# Fitting a minibinder around a leucine on acyl carrier protein

A leucine juts from a helix of the target, an acyl carrier protein from Rhodobacterales, and two helices of an 86-residue minibinder close around it. Every structure here is a computational prediction, and every outcome is calculated from the modelled interface rather than measured.

Target sequence: MSSIATITTSIAKVRSDLDPEWLEPDTRMRADLGLTSIDLLNVLALVTQSIGKKIMYEPLLLPEGKPRAELTIGELAAFVDDNLDAAEPDVVAM

Starting binder: KKKKKKDEDEEDEFDILFAIFLRAMDEHEDPDEAIEYLIKKGKELIKDHDGDSEIIKLIGQLAQVLLLWTGDEEKVKKFIEKLEKI

Backbone model:
């Protein structure tokens, strides 16, 4: 999935000591990579720039108005993909 | 305790800073409005922590995030200048 590649590349740009090949969908951003809140915000900024479309991360990252304790790369990628698909659905059969 | 306190403070500040920034960017389509929100919240954080050096450091790191998100050095400079006046 291209969103995973975008996210892993963005993580490597924020943390140059991390090899994108170490980064898998089940990798935990805080526990496994030691990303701080600032690091994660930088990753989100780079992901948004790469996609070229604003994504509203609050539903994923601030459930009930409180930051979640942990996030995997796969969870972020799935959310990004869902928001990309929802932005331009040409299907109105629902 | 100092080591544990620092870890707990980082998690608390991760929650606070993360929420503040995400709300600013998500809920404000106008970058200037988002930055004014961040300035207000940054002043509150500095005041609530009596200008603690860890809070000042985190706000400085937030300025770097803001530069990435906006791509506008003048907006970032304004953010920093307004928070330095506290």
């Amino acid at each position: 999935m291209s969103s995973i590649a975008t996210i892993t590349t963005s993580i490597a740009k924020v943390r140059s000591d991390l090899d994108p090949e170490w980064l898998e969908p089940d990798t935990r951003m805080r526990a496994d990579l030691g990303l701080t809140s600032i690091d994660l915000l930088n990753v989100l900024a780079l992901v948004t720039q790469s996609i070229g479309k604003k994504i509203m991360y609050e539903p994923l990252l601030l459930p009930e108005g409180k930051p979640r304790a942990e996030l995997t790369i796969g969870e972020l990628a799935a959310f990004v993909d869902d928001n990309l698909d929802a932005a331009e659905p040409d299907v109105v059969a629902m | 305790k100092k080591k544990k306190k620092k870890d707990e403070d980082e998690e608390d500040e991760f929650d606070i800073l993360f929420a503040i920034f995400l709300r600013a960017m998500d809920e404000h389509e106008d970058p200037d409005e988002a930055i004014e929100y961040l300035i207000k919240k940054g002043k509150e954080l500095i005041k609530d922590h009596d200008g603690d050096s860890e809070i000042i450091k985190l706000i400085g790191q937030l300025a770097q995030v803001l530069l990435l998100w906006t791509g506008d050095e003048e907006k970032v400079k304004k953010f920093i200048e307004k928070l330095e006046k506290i």

That leucine is the target's Leu41. The binder's helix 1 covers it and reaches a target loop running from Lys54 to Pro67, while helix 3 lies along the target from Ile38 to Gln49. Each candidate carries binder mutations and is compared with the template, the best design so far.

## Helix 1 and the target's loop

What do p.Leu22Asn, p.Met25Gln and p.Asp26Met do together? Leu22 rests against the target's Leu41, Leu61 and Leu62. The backbones of Met25 and Asp26 hydrogen-bond to target Lys54, and Asp26 also bonds to the backbone of Tyr57 and Glu58. Predicted binding is far weaker, with no reliable placement of the binder. A polar group among leucines and the loss of aspartate's hydrogen bonds are both plausible causes.

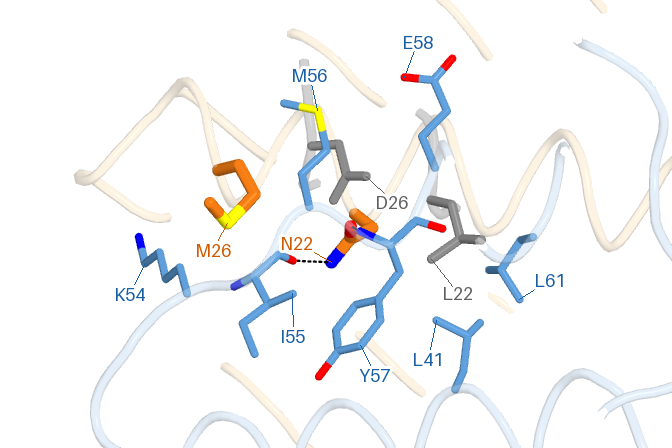
Mutations p.Leu22Asn and p.Asp26Met, with old side chains in gray, new ones in orange, and target residues including Leu41, Tyr57 and Glu58 in blue. Throughout, dashed lines are the polar contacts of just the one model drawn; the discussion ignores those that don't recur across predictions.

How about p.Leu17Ile with p.Ala19Val? Leu17 has no lasting contact with the target, while Ala19 touches its Leu62. This candidate is predicted to bind more tightly and becomes the template. Ile17 stays out of contact, Val19 reaches target Pro67 as well as Leu62, and binder Arg23 loses its hydrogen bond to the target's Gly65 backbone. The added nonpolar contact may help, though either mutation could be responsible.

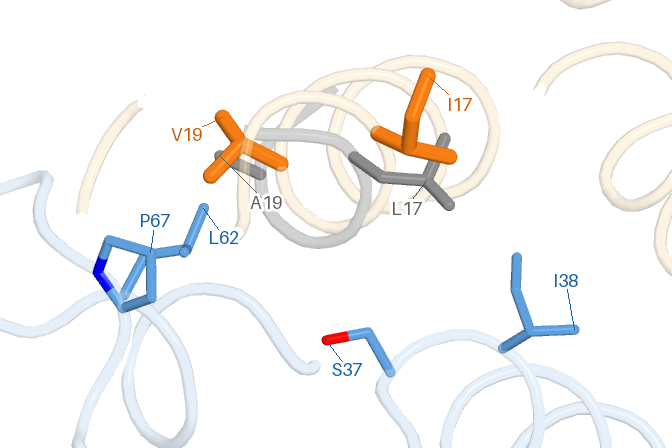
Mutations p.Ala19Val and p.Leu17Ile, with target Ser37, Ile38, Leu62 and Pro67.

What follows from p.Phe14Ala, p.Val19Ala and p.Met25Phe? Phe14 grazes target Ser37, Val19 meets Leu62 and Pro67, and Met25 bonds to Lys54 through its backbone. The trio outperforms the template in silico and replaces it. All of those contacts survive, so reaching Pro67 does not require valine. Binder Arg23 regains its bond to Gly65, while binder Val65 leaves target Ile38. These small shifts do not clearly explain the gain.

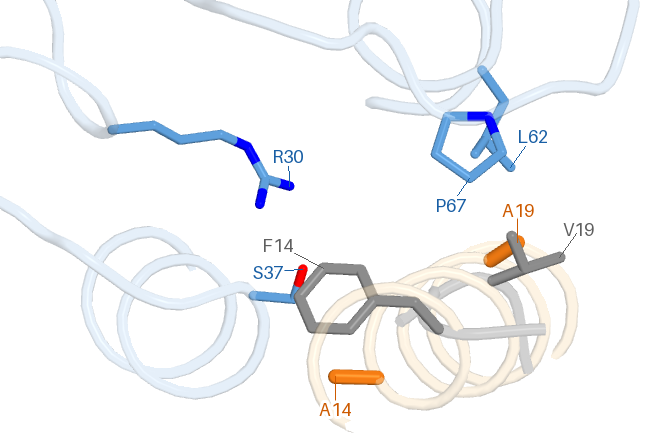
Mutations p.Val19Ala and p.Phe14Ala, with target Arg30, Ser37, Leu62 and Pro67.

## Around Leu41 and out to Arg30

On helix 3, what do p.Leu68Ile and p.Trp69Ala change? Leu68 touches the target's Asn42 and Ala45. Trp69 lies against Leu44, Ala45 and Tyr57 and hydrogen-bonds to the Leu41 backbone. The pair is predicted to bind far more weakly, and its docking is uncertain. This particular template may depend on the large tryptophan ring to seat helix 3.

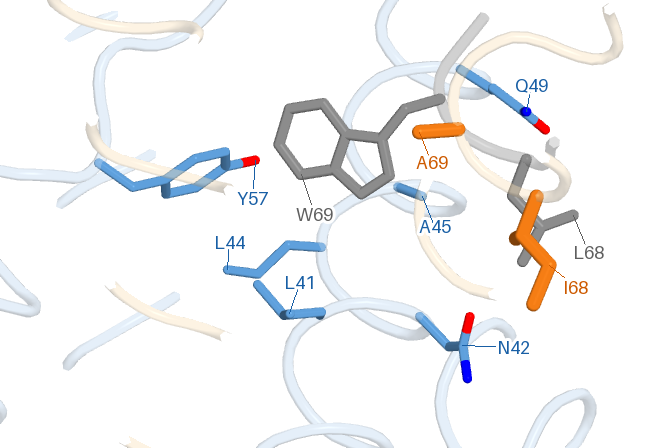
Mutations p.Leu68Ile and p.Trp69Ala laid onto the template's pose, with target Leu41, Ala45 and Tyr57.

How does helix 1 respond to p.Ala14Val and p.Phe21Gln? Ala14 only brushes target Ser37, whereas Phe21 presses on Leu41. The candidate underperforms badly in silico, leaving no trustworthy complex to inspect. A polar amide is probably a poor cover for leucine, although the valine may contribute.

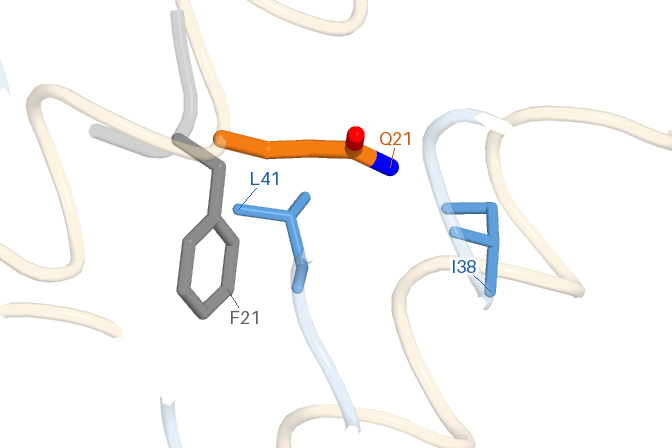
Mutation p.Phe21Gln, with target Ile38 and Leu41.

What happens when p.Glu11Lys and p.Arg23Gln alter the charges? Glu11, in a binder loop, forms a salt bridge with target Arg30, and Arg23 touches Leu62 while bonding to Gly65. Predicted binding is much weaker, and no convincing arrangement emerges. Lysine may repel Arg30, and the shorter glutamine may fall short of Gly65.

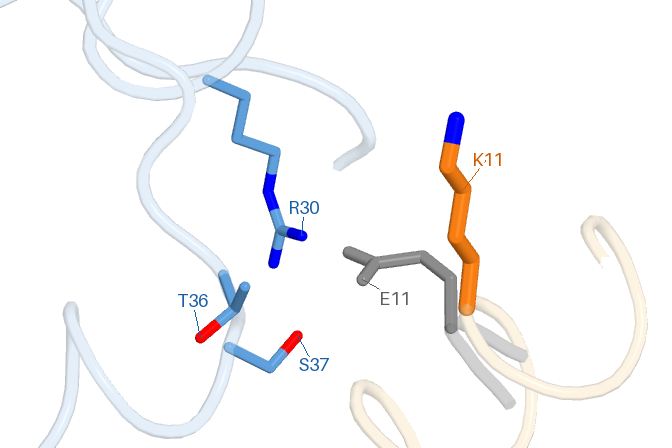
Mutation p.Glu11Lys laid onto the template's pose, with target Arg30, Thr36 and Ser37.

## The leucine patch

What comes of p.Phe18Met with p.Gln64Leu? Phe18 spreads across the target's Ser37, Leu40, Leu41, Leu61, Leu62 and Pro67, while Gln64 on helix 3 skims Asn42. Predicted binding is essentially unchanged, so the template stays. Met18 keeps only Ser37, Leu41 and Leu61, and Leu64 remains marginal. Binder Arg23 gains a salt bridge to target Glu58, and binder Gln61 parts from Ile38. The ring's full reach seems dispensable, at least in this combination.

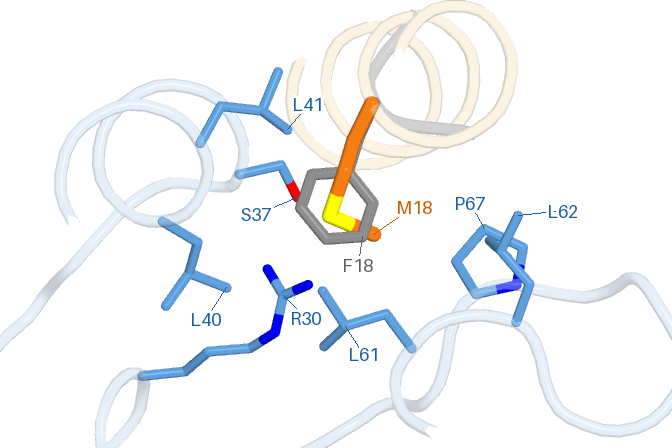
Mutation p.Phe18Met, with target Ser37, Leu40, Leu41 and Leu61.

What if p.Leu22Trp and p.Trp69Ile move the tryptophan from one helix to the other? Leu22 sits among target Leu41, Leu61 and Leu62, and Trp69 covers Leu44, Ala45 and Tyr57. This candidate is predicted to bind far more weakly. Its position is unresolved, but tryptophan may be too bulky for the space at 22, just as helix 3 gives up its own ring.

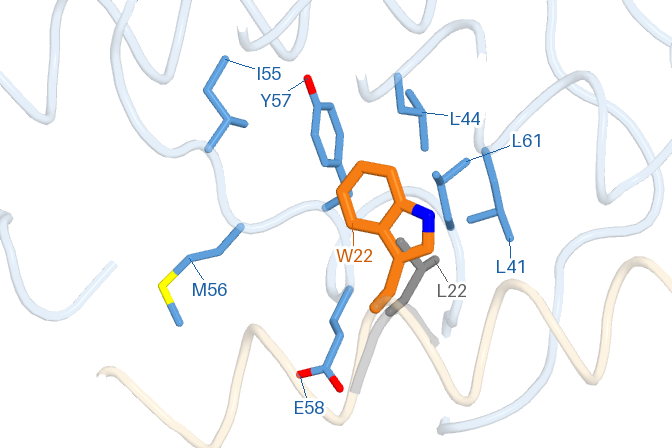
Mutation p.Leu22Trp laid onto the template's pose, with target Leu41, Tyr57 and Leu61.

How do p.Leu22Ala, p.Gln61Met and p.Gln64His fare? Leu22 fills the target's leucine patch, Gln61 leans on its Ile38, and Gln64 just reaches Asn42. They underperform by a wide margin in silico, without a dependable binding mode. Alanine probably leaves a gap among the leucines, though the helix 3 mutations cannot be cleared of blame.

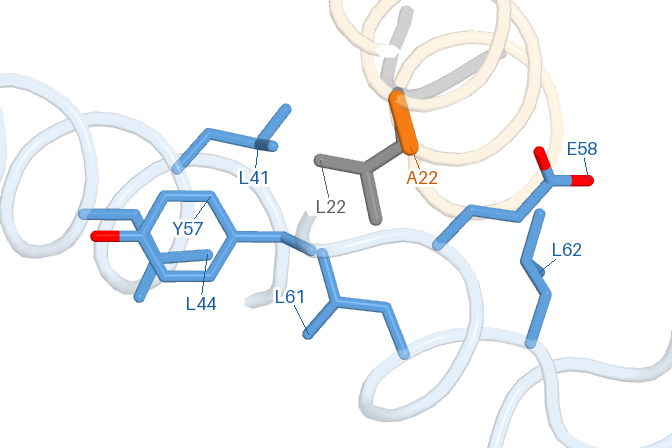
Mutation p.Leu22Ala, with target Leu41, Leu61 and Leu62.

## The polar rim

What is the effect of removing two acids with p.Glu11Ala and p.Glu27Val? Glu11 pairs with target Arg30, while Glu27 lies against the similarly charged Glu58. Predicted binding is weaker. Neither new residue keeps a target contact, and binder Asp26 stops leaning on Glu58, although Arg23 forms a salt bridge with it. The lost contacts may cost more than the relief from repulsion is worth.

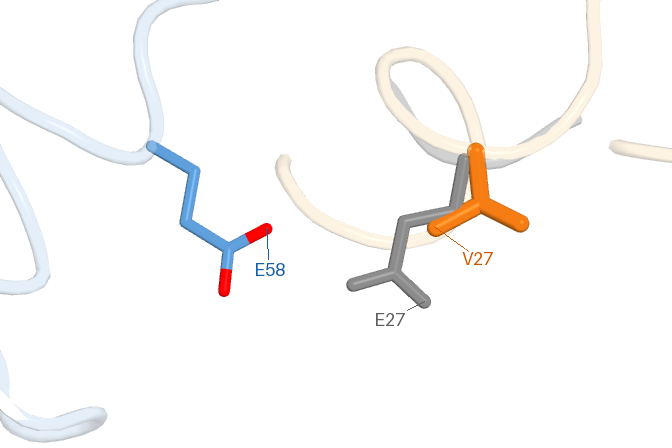
Mutation p.Glu27Val, with target Glu58.

And p.Phe25Asp with p.Leu68Pro? Both old residues make backbone hydrogen bonds, Phe25 to target Lys54 and Leu68 to Gln49, and Leu68 also touches Asn42 and Ala45. The pair is predicted to bind much more weakly. Both bonds persist and binder Arg23 pairs with Glu58, but Pro68 loses Asn42. So modest a change hardly explains the drop. Proline and aspartate both tend to destabilize helices, which may matter more.

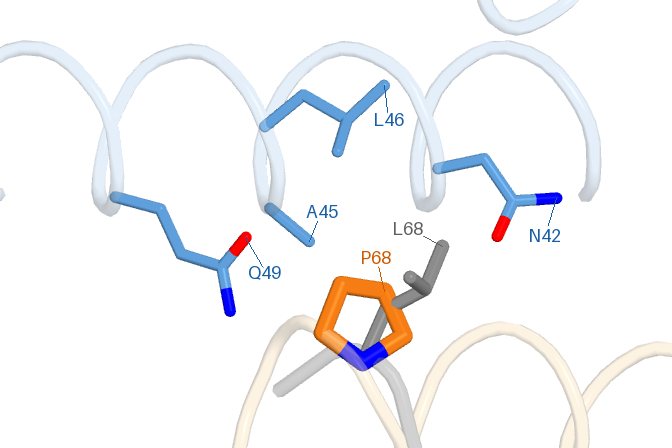
Mutation p.Leu68Pro, with target Asn42, Ala45, Leu46 and Gln49.

## Across the faces of helices 1 and 3

Where do the nonpolar swaps p.Phe21Met, p.Leu68Ile and p.Trp69Leu lead? Phe21 covers target Leu41, Leu68 meets Asn42 and Ala45, and Trp69 spans Leu44, Ala45 and Tyr57. Predicted binding is far weaker, and the binder cannot be placed with confidence. Hydrophobicity alone seems insufficient when this template loses both rings at once.

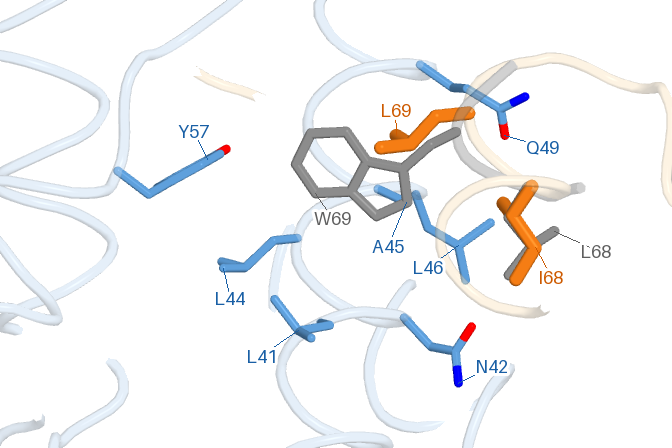
Mutations p.Leu68Ile and p.Trp69Leu, with target Leu44, Ala45, Gln49 and Tyr57.

What about p.Phe18Thr, p.Arg23Glu and p.Gln64Met? Phe18 lies across the target's leucines, Arg23 holds its Leu62 and Gly65, and Gln64 sits at the edge of Asn42. The candidate underperforms heavily in silico and yields no reliable contacts. Threonine may be too small and polar for the patch, and glutamate adds negative charge near target Glu58.

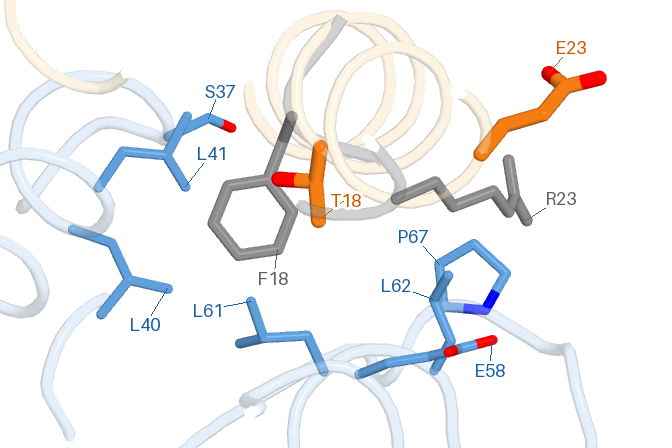
Mutations p.Phe18Thr and p.Arg23Glu, with target Leu41, Glu58, Leu61 and Leu62.

How does the interface take p.Ala19Met, p.Leu22Phe and p.His28Asp? Ala19 tucks against target Leu62 and Pro67, Leu22 occupies the leucine patch, and His28, in a binder loop, grazes Lys54. This version is predicted to bind far more weakly, with its orientation left in doubt. Larger side chains at 19 and 22 could push helix 1 away from the target.

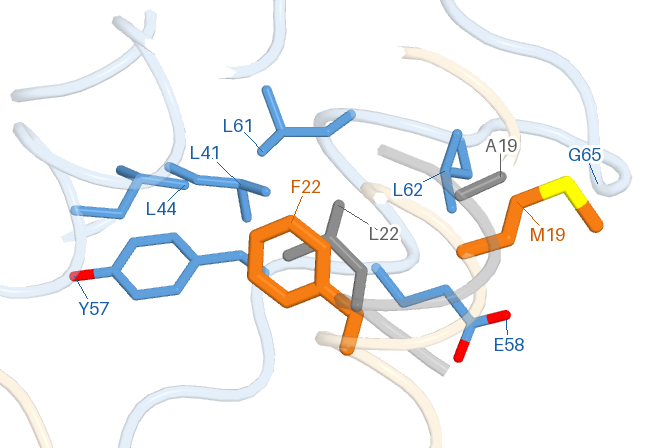
Mutations p.Leu22Phe and p.Ala19Met, with target Leu41, Leu61, Leu62 and Gly65.

What do p.Glu11Asp, p.Asp15Thr and p.Arg23Met bring? Glu11 and Asp15 both form salt bridges with target Arg30. Asp15 also hydrogen-bonds to Ser37 and touches Pro67, while Arg23 bonds to Gly65. Predicted binding is much weaker, and no well-defined complex results. Shortening one acid and removing two charged groups probably loosens the polar attachments on both sides of the patch.

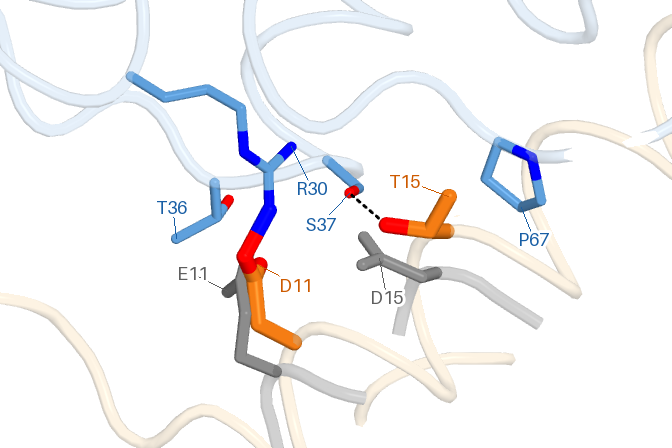
Mutations p.Asp15Thr and p.Glu11Asp, with target Arg30, Thr36, Ser37 and Pro67.

How do p.Phe21Leu, p.Leu22Thr and p.Asp26Trp play out? Phe21 and Leu22 share target Leu41, while Asp26 touches Met56 and bonds to the backbone of Tyr57 and Glu58. In silico, the combination underperforms severely, with no credible docking. Likely reasons are thinner nonpolar cover over Leu41 and tryptophan's inability to accept hydrogen bonds as aspartate does.

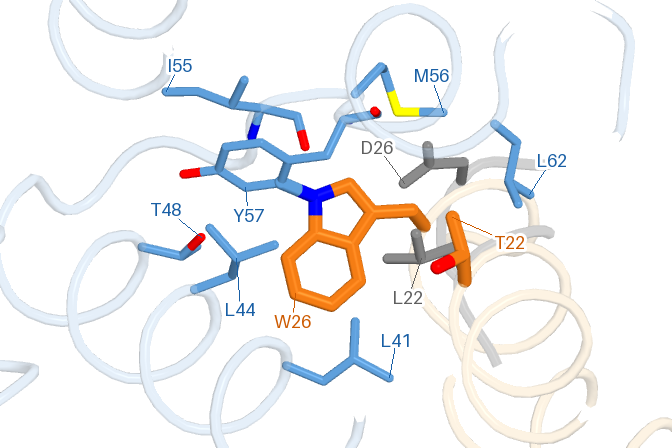
Mutations p.Asp26Trp and p.Leu22Thr, with target Leu41, Met56 and Tyr57.

What happens with p.Phe18Leu and p.Leu22Ile? Both old residues touch target Leu41, Leu61 and Leu62, and Phe18 extends to Ser37, Leu40 and Pro67. Predicted binding is stronger, and this candidate becomes the template. Leu18 confines itself to Ser37, Leu40 and Leu41, while Ile22 keeps its predecessor's partners and adds Tyr57 and Glu58. Binder Arg23 also gains a salt bridge to Glu58. A slimmer residue at 18 may let isoleucine settle closer to the target's loop, though neither mutation is tested alone.

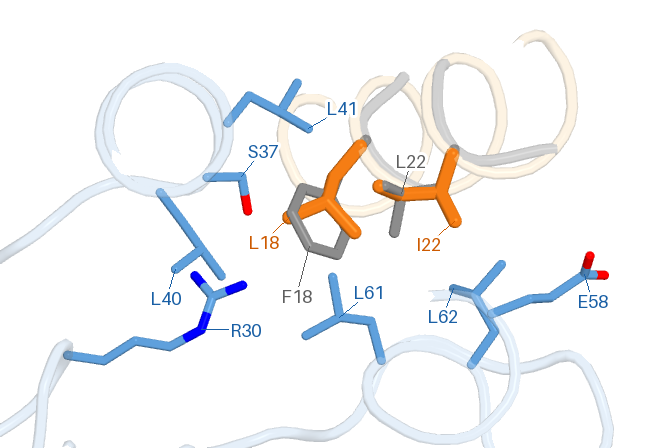
Mutations p.Phe18Leu and p.Leu22Ile, with target Leu40, Leu41, Glu58 and Leu61.

What do p.Leu68Ile and p.Trp69Ala do on this template? Here Leu68 touches target Asn42, Ala45 and Leu46, and Trp69 rests on Leu44, Ala45 and Tyr57. The pair that earlier fared so poorly is now predicted to bind more tightly, and it is kept. Ile68 lies against Ala45, Leu46 and Gln49, retaining the backbone bond to Gln49, while Ala69 scarcely reaches Ala45. The contacts alone do not explain the reversal. However, Trp69 in this template already lacks its hydrogen bond to Leu41, so the repacked helix 1 may have made the ring expendable.

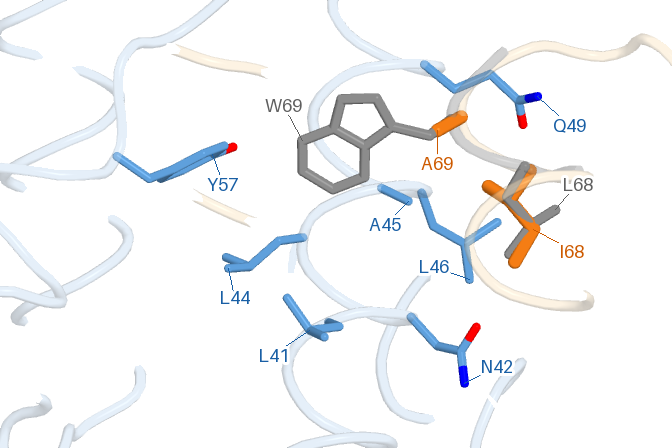
Mutations p.Leu68Ile and p.Trp69Ala, with target Ala45, Leu46, Gln49 and Tyr57.

## The whole interface

That candidate is the best overall. It has a confidently modelled interface and far outperforms the starting binder in silico. It carries p.Phe14Ala, p.Leu17Ile, p.Phe18Leu, p.Leu22Ile, p.Met25Phe, p.Leu68Ile and p.Trp69Ala, with position 19 back at alanine.

Final binder: KKKKKKDEDEEDEADIILAIFIRAFDEHEDPDEAIEYLIKKGKELIKDHDGDSEIIKLIGQLAQVLLIATGDEEKVKKFIEKLEKI

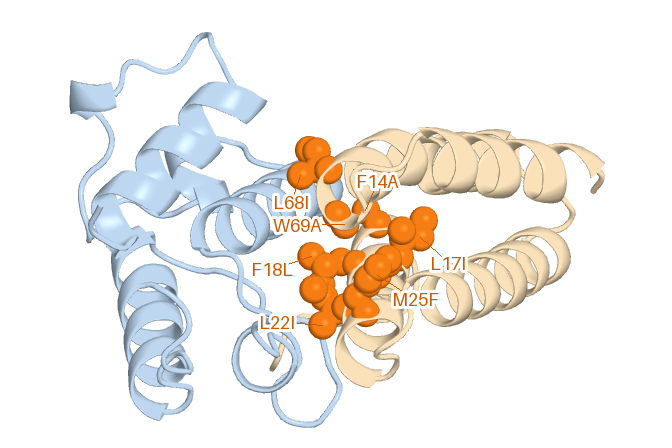
The final complex, with the target in pale blue, the binder in pale orange, and side chains that differ from the start as orange spheres.

The predictions favor a closely fitted nonpolar cover for the target's Leu41 and neighboring leucines, built from binder Leu18, Phe21 and Ile22, with Val65 joining from helix 3. Medium-sized aliphatic side chains suit 18 and 22, and a small one suits 19. Candidates with an aromatic, polar or tiny residue at 22, or without phenylalanine at 21, all fare far worse, though each carries other mutations too.

Around that core, the predictions favor keeping the binder's polar attachments: Asp15 to target Arg30 and Ser37, Arg23 to the Gly65 backbone, and Asp26 to the backbone of Tyr57 and Glu58. Every candidate that alters binder Glu11 also loses ground, although its salt bridge is not a steady feature of the final complex. Binder positions 25 and 68 bond through their backbones and appear best served by nonpolar residues compatible with a helix, rather than aspartate or proline.

On helix 3, the favored arrangement sets Gln61 against target Ile38 and Ile68 against Ala45, Leu46 and Gln49. The pairing of Ile68 with Ala69 is favored only once Leu18 and Ile22 are in place, so the two helices are best designed as one surface.